User: How can a binder cover a patch of superoxide dismutase where exposed hydrophobic side chains sit among histidines and charged groups?

The target sequence is MNEHYPFKLTPLPYPCDALEPYIDKLTVEVHHDRHQAGYVKKLNEALADCPDYHCWSLEQLICGCAQLPPNIRRDVYRNACGVWTHELYFDCMTPNQTAPHPCGRLAQAIDKCFCSFDRFRDVFTQTAAARFGSGWAWLACAPDGGLRVFSTPNQDTPLTRGLRPILCVDVWEHAYYLKYMNLRADYLDAWWHIVDWQFAEENYIFETGGKKC

The starting minibinder, 75 residues long, is MTEKELMDLVKEHEKDEPPDELIEEYQKQIKLYFEDMEELFDNIDEDDEEDLEAAEEQKDDMLEFFAIVIEVRKQ

Structure prediction before any mutation:
Amino acid sequence: MNEHYPFKLTPLPYPCDALEPYIDKLTVEVHHDRHQAGYVKKLNEALADCPDYHCWSLEQLICGCAQLPPNIRRDVYRNACGVWTHELYFDCMTPNQTAPHPCGRLAQAIDKCFCSFDRFRDVFTQTAAARFGSGWAWLACAPDGGLRVFSTPNQDTPLTRGLRPILCVDVWEHAYYLKYMNLRADYLDAWWHIVDWQFAEENYIFETGGKKC
Amino acid sequence: MTEKELMDLVKEHEKDEPPDELIEEYQKQIKLYFEDMEELFDNIDEDDEEDLEAAEEQKDDMLEFFAIVIEVRKQ
């Protein structure tokens, strides 16, 4: 879909007011139409004069940034990460949550790795709440199939750690400040109501090739 | 965008007629945010370049975010 240069702003998977009352319309609208779009614009600008890299995917640009010319390396890395993280973030949420918990193989893996969904939820929420400044909290899968919960600063991703994402939440203040101000915990409590567990299941199955974790 | 540029933008809307109560609330949030950021920067170890860079990026992002929110409200 958004495979290579010139990168495009991927449409929201739902109307910009669809996540109300958990995330307000104005936040979603600005987050997507300005922040994500800004990352797309800046990424394309950074790559414009470097046609050798126009066939590279977002993941290739992120993971292979050391191979880029030094003068574009930082800008390409930062903005490719920004595009990639925000596309995943909006895909990880839904206005139509069918269950407040995972199902299928992901549910089984979570029970195995964390003892219960409730224990996993507490660990994930604490990880997201504790991130200093801006960043992301992740549920990701290691090559051995094991699940990991951690946070990253700024726009950093699990990809540079050799981990594949299952679920993320954005804890940059622009993701929640209009509705929640400094109360990140309240944002996180609300966010659990809009997690797309079907999409998370698909991410888990894809990352493990359909094998159990 | 700088703090001065954002505050100038805020001041342009203080004279709106009729007064926009939502813009007034955003102005209060912006002032509180800058007070919080000033305290945060005062408490960051000046030798911790990674934390300083992360804090500056967050501040720059929020300056831009607030300016955008005001712009969108007035359209």

Expert: It has to bury nonpolar surface while leaving polar groups with partners or access to water. The starting design faces the site with helices 2 and 3. Every binding effect and structure discussed here is inferred by computation, not observed. Each trial mutates the template, meaning the best binder so far, and is compared with it.

User: What happens with Asp61 to Ile, Phe65 to Lys and Ile68 to Asp?

Expert: Predicted affinity is far lower, so the template stays. Along its helix 3, Asp61 hydrogen-bonds to target His35 and His174, Phe65 rests against target Val30, His174 and Leu178, and Ile68 meets target Val30 and Arg34. The variant cannot be placed reliably, but losing hydrogen bonds while putting charges against hydrophobic surface is plausibly costly.

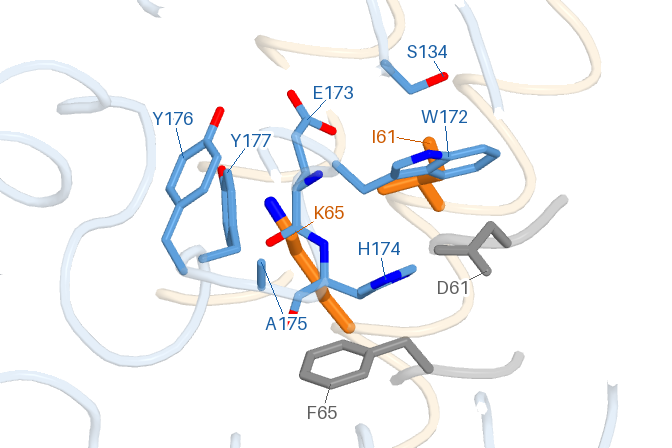
Phe65 to Lys and Asp61 to Ile are overlaid on the template's pose, with old side chains gray, new ones orange and target residues, including Trp172 and His174, blue. In every panel, a dashed line is a polar contact in that particular model; the text counts only contacts that most of the models share.

User: And Gln29 to Ala, Asp61 to Glu and Glu71 to Lys?

Expert: This variant scores below the template and is dropped. Ala29 still touches target Met181. The longer Glu61 keeps the hydrogen bond to target His174 but loses that to His35, and Lys71 gives up a salt bridge with target Arg34. Either loss could contribute.

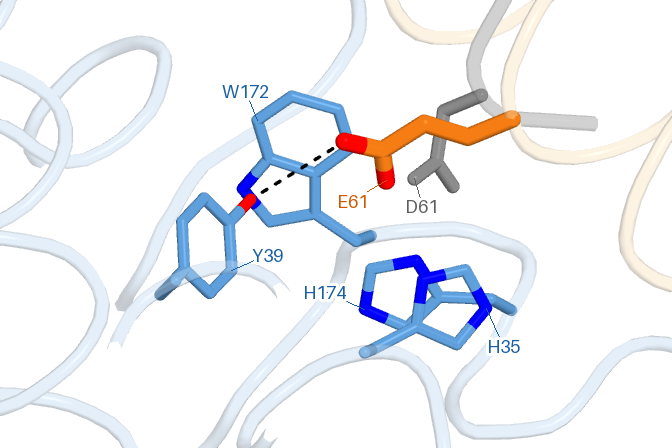
Asp61 to Glu is shown beside target His35, Trp172 and His174.

User: What about Met37 to Lys, Asp51 to Asn and Ile68 to Ser?

Expert: The combination is predicted to bind better and becomes the template. On helix 2, Met37 has no lasting target contact, whereas Lys37 forms a salt bridge with target Glu173. Asn51 stays against target Phe132, and Ser68 keeps target Arg34 but loses Val30. The new charge pair is a plausible cause, though it is not isolated.

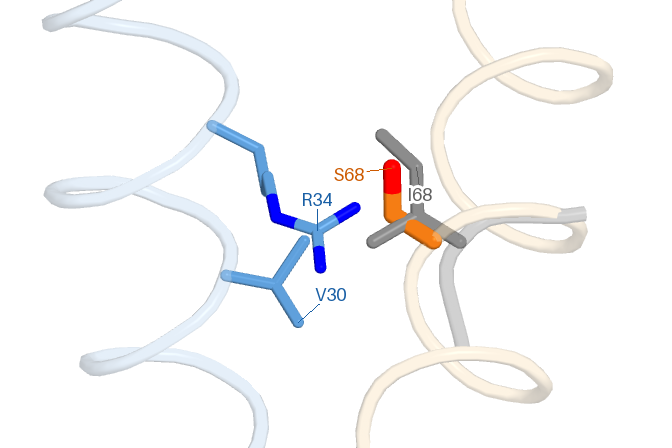
Ile68 to Ser appears with target Val30 and Arg34.

User: How do Glu25 to Lys and Glu35 to Lys fare?

Expert: They are predicted to be neutral and are not kept. Neither helix 2 glutamate engages the target, and of the lysines only Lys25 grazes it, at Leu178. Binder Gln29 gains a hydrogen bond to the backbone of target Leu178 and, with binder Leu32, contacts target Met181, without evident benefit.

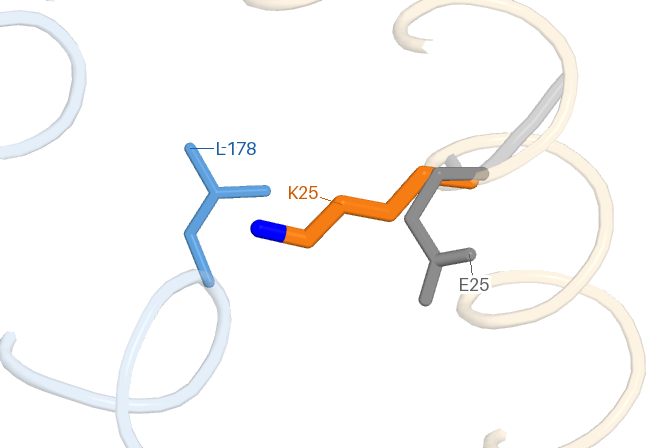
Glu25 to Lys is drawn near target Leu178.

User: Suppose Glu25 to Lys comes with Gln27 to Lys and Lys31 to Asp?

Expert: That set scores above the template, and all three mutations carry forward. None of these positions holds a target contact before or after. Binder Gln29 and Leu32 gain the same contacts as in the previous, neutral trial, and Asp61 loses its hydrogen bond to target His35, so the contacts do not explain the improvement.

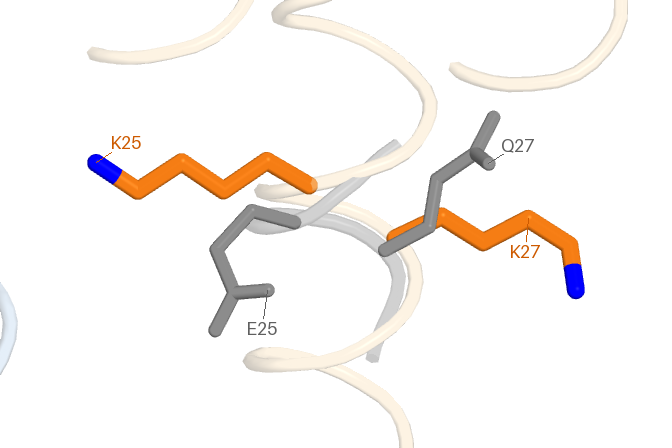
Glu25 to Lys and Gln27 to Lys are shown with no target residue close enough to draw.

User: What follows from Asn51 to Glu, Phe65 to Met and Glu71 to Lys?

Expert: They are predicted to be severely damaging and are discarded. In the template, Asn51 touches target Phe132, Glu71 pairs with target Arg34, and Phe65 sits among target Val30, His35, His174 and Leu178. No dependable pose emerges for the variant. Flexible methionine may replace a flat ring poorly, although two charges also change.

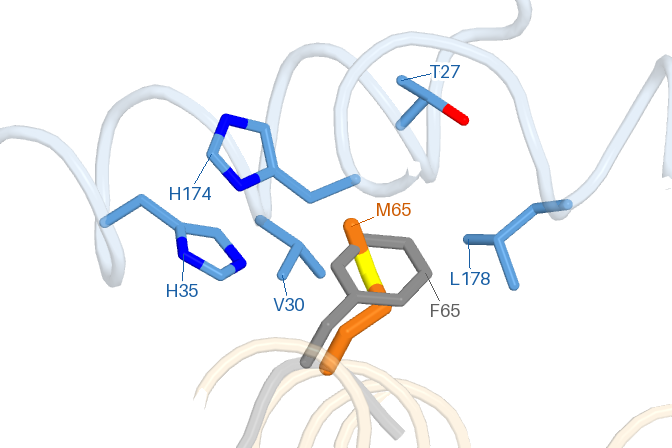
Phe65 to Met is seen among target Val30, His35, His174 and Leu178.

User: And Gln29 to Val, Ser68 to Trp and Arg73 to Tyr?

Expert: These are predicted to be tolerated, with no gain, so the template stands. Val29 trades the hydrogen bond to the target's backbone for contact with Tyr177 and Leu178, keeping Met181. Trp68 extends beyond target Arg34 to Val30 and His35, and Tyr73 brushes target Leu26. Touching more residues does not necessarily help.

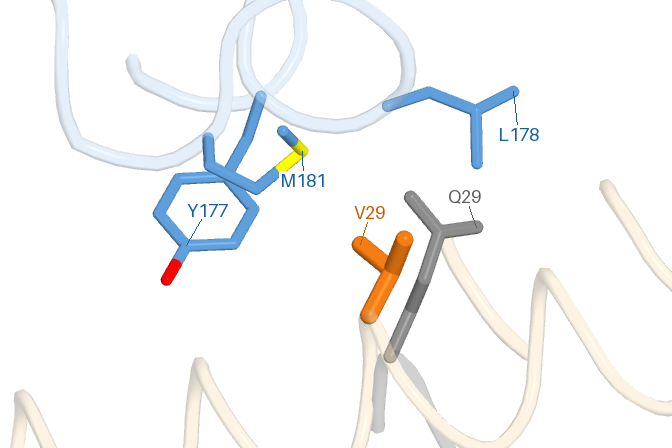
Gln29 to Val faces target Tyr177, Leu178 and Met181.

User: What about Asp61 to Leu, Phe65 to Thr and Val69 to Phe?

Expert: The variant is predicted to bind far worse and is set aside. Leu61 cannot hydrogen-bond to target His174. Thr65 bonds to target His35 but no longer reaches Val30 or Leu178. Phe69 touches both of those, which suggests that a ring one helical turn away cannot make up for the losses.

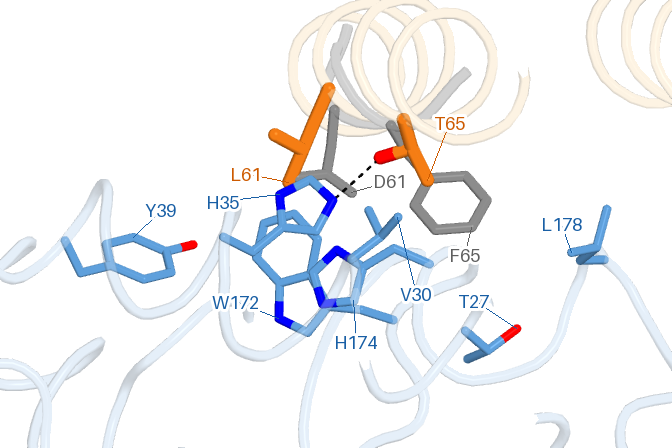
Phe65 to Thr and Asp61 to Leu appear with target Val30, His35, Trp172 and His174.

User: How about Gln29 to Glu, Asp36 to Tyr and Met62 to Gln?

Expert: Predicted affinity is about unchanged, and the template is retained. Glu29 only skims target Leu178, while Tyr36 settles against target Tyr177 and Asn182, which the aspartate hardly reaches. Gln62 loses methionine's contact with target Tyr177 but hydrogen-bonds to the backbone of His174. Gains and losses may cancel.

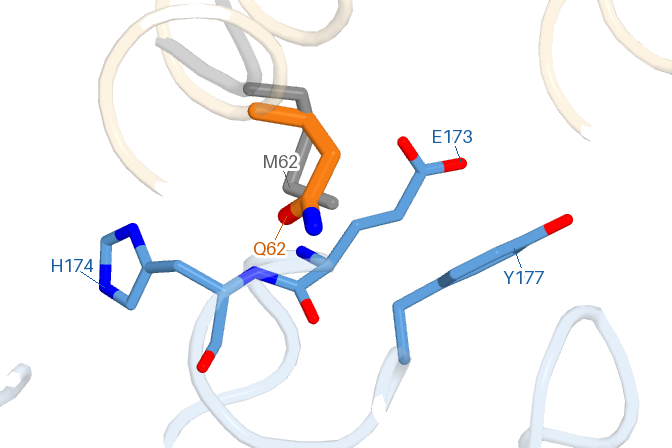
Met62 to Gln is shown with target Glu173, His174 and Tyr177.

User: What do Lys37 to Arg, Phe65 to Ala and Glu71 to Asp do?

Expert: Together they are predicted to be strongly deleterious, and none is kept. The variant's placement is uncertain, so the fate of the salt bridges to target Glu173 and Arg34 is unknown. Both binder charges are preserved, whereas alanine removes the ring lying against target Val30 and Leu178, making it the likeliest cause.

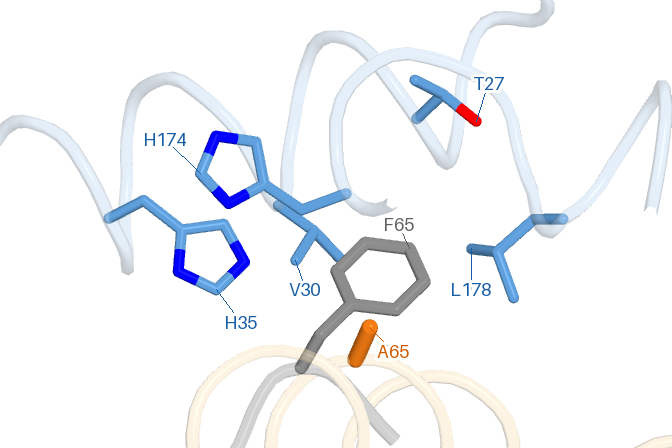
Phe65 to Ala is drawn among target Val30, His35, His174 and Leu178.

User: And Tyr26 to Phe, Lys37 to Met and Gln58 to Met?

Expert: Predicted affinity is lower, so the template remains. Phe26 keeps target Leu178 but loses target Leu26. Met37 forfeits the salt bridge to target Glu173, and Met58 lies against target Gly133 and Glu173 without glutamine's hydrogen bonds to their backbone. This region seems to prefer polar partners.

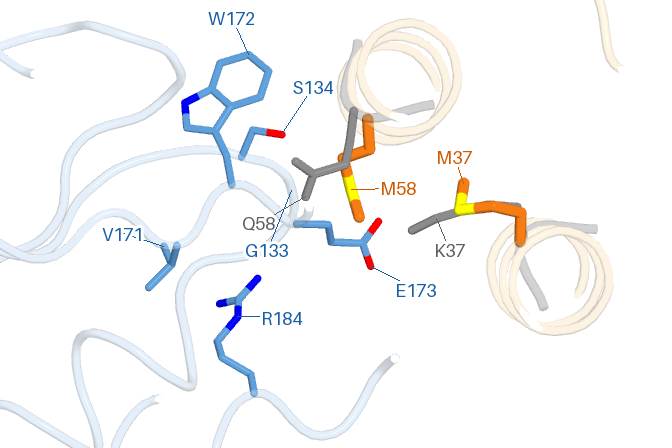
Gln58 to Met and Lys37 to Met appear near target Gly133, Ser134 and Glu173.

User: What happens with Asn51 to Glu, Gln58 to Phe and Phe65 to Met?

Expert: This design scores far below the template and is dropped. It has no trustworthy pose, but phenylalanine cannot reproduce Gln58's hydrogen bonds to the target's backbone, and the ring at 65 is gone again. Both Met65 variants also carry Glu51, so those effects cannot be separated.

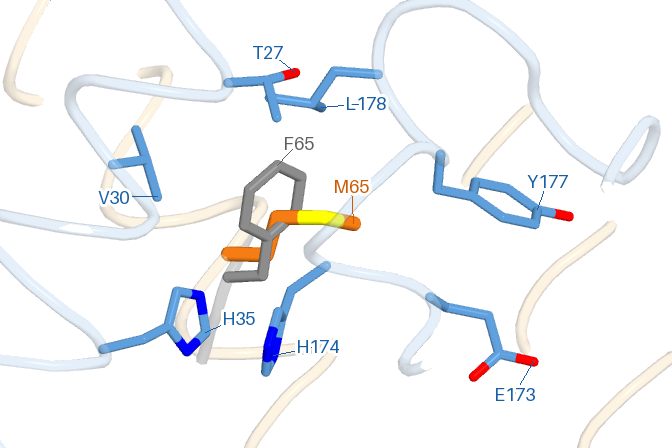
Phe65 to Met is shown beside target Val30, His174, Tyr177 and Leu178.

User: What about Asp36 to Leu, Leu40 to Ser and Glu71 to Arg?

Expert: The set is predicted to be neutral and is not adopted. Leu36 rests on target Asn182, Ser40 loses target Phe132, and Arg71 loses the salt bridge to target Arg34. Neither lost contact looks indispensable, though Leu36 might compensate.

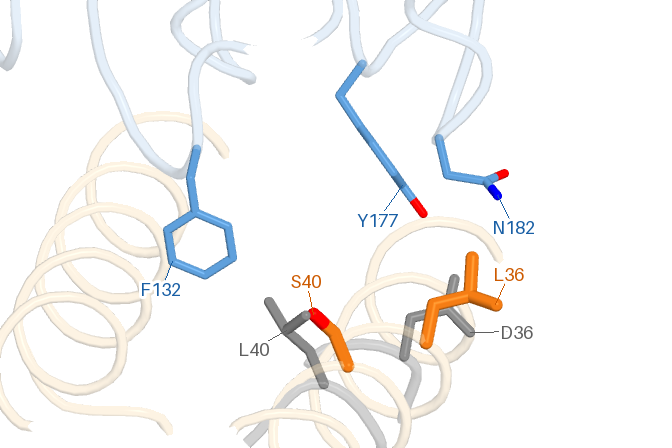
Asp36 to Leu and Leu40 to Ser appear with target Phe132, Tyr177 and Asn182.

User: And Ala55 to Ser, Glu71 to Leu and Gln75 to Asn?

Expert: The result is predicted to bind much worse and is discarded. Ser55 loses alanine's contact with target Phe132, Leu71 touches target Arg34 without pairing charges, and position 75 stays off the target. Binder Tyr26 also loses target Leu26 and Leu178, and Gln29 its hydrogen bond. Since the previous trial tolerates losing the salt bridge, these other losses may matter more.

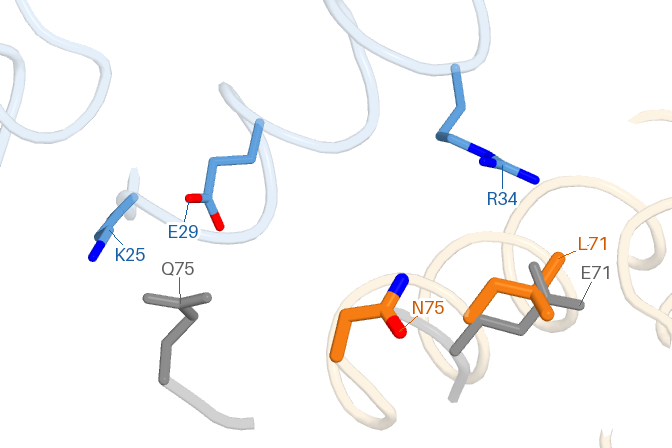
Glu71 to Leu and Gln75 to Asn are drawn with target Lys25, Glu29 and Arg34.

User: How do Leu22 to Ser and Phe41 to Leu fare?

Expert: They are predicted to be advantageous, and both enter the template. Neither helix 2 position engages the target before or after. Binder Gln58 gains contact with target Gly133 while losing Ser134 and its bond to the Glu173 backbone. Those shifts offer no clear explanation.

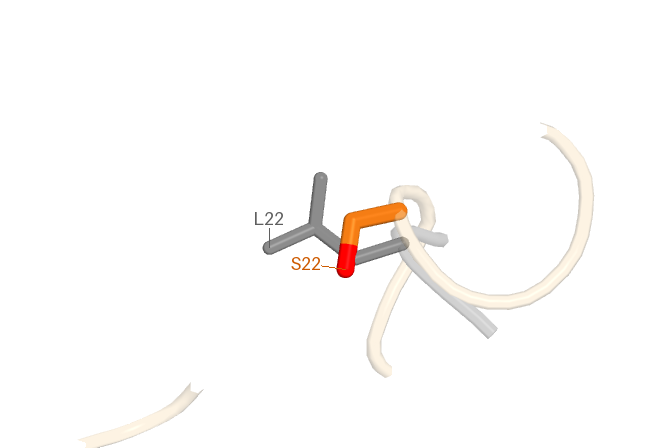
Leu22 to Ser is shown with no target residue within drawing distance.

User: Which design comes out best overall?

Expert: This latest template, which scores far above the start. It carries Leu22 to Ser, Glu25 to Lys, Gln27 to Lys, Lys31 to Asp, Met37 to Lys, Phe41 to Leu, Asp51 to Asn and Ile68 to Ser, and its interface is predicted with confidence.

Its sequence is MTEKELMDLVKEHEKDEPPDESIEKYKKQIDLYFEDKEELLDNIDEDDEENLEAAEEQKDDMLEFFASVIEVRKQ

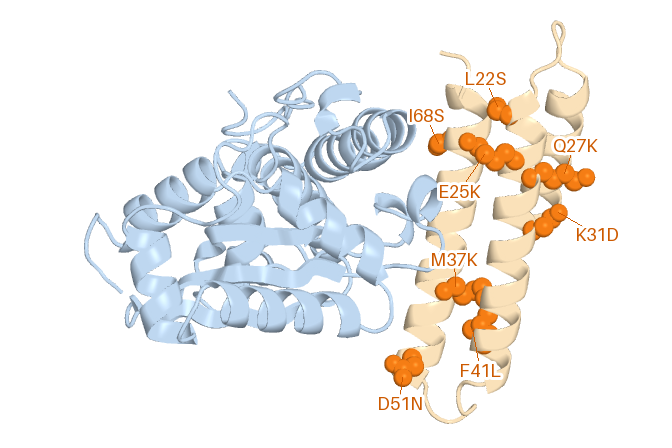
The final complex shows the target in pale blue, the binder in pale orange and side chains that differ from the start as orange spheres.

User: So what does this target want from a binder?

Expert: The predictions favor a hydrophobic center with specific polar partners around it. Binder Phe65 supplies a ring among target Val30, His35, His174 and Leu178, beside a short acid, Asp61, that bonds to target His174. A cation at 37 and Tyr33 meet target Glu173, while Gln58's amide bonds to the target's backbone. At the flanks, binder Tyr26, Val69 and Val72 cover aliphatic surface, and Leu40, Ile44, Asn51 and Ala54 surround target Phe132.

The predictions argue against replacing Phe65 with a nonaromatic residue, lengthening Asp61, or making positions 58 and 61 hydrophobic, although each such mutation comes with others. Positions 29, 36, 40, 62 and 68 look more forgiving. Positions away from the interface also deserve attention, since some predicted gains come from residues with no lasting target contact.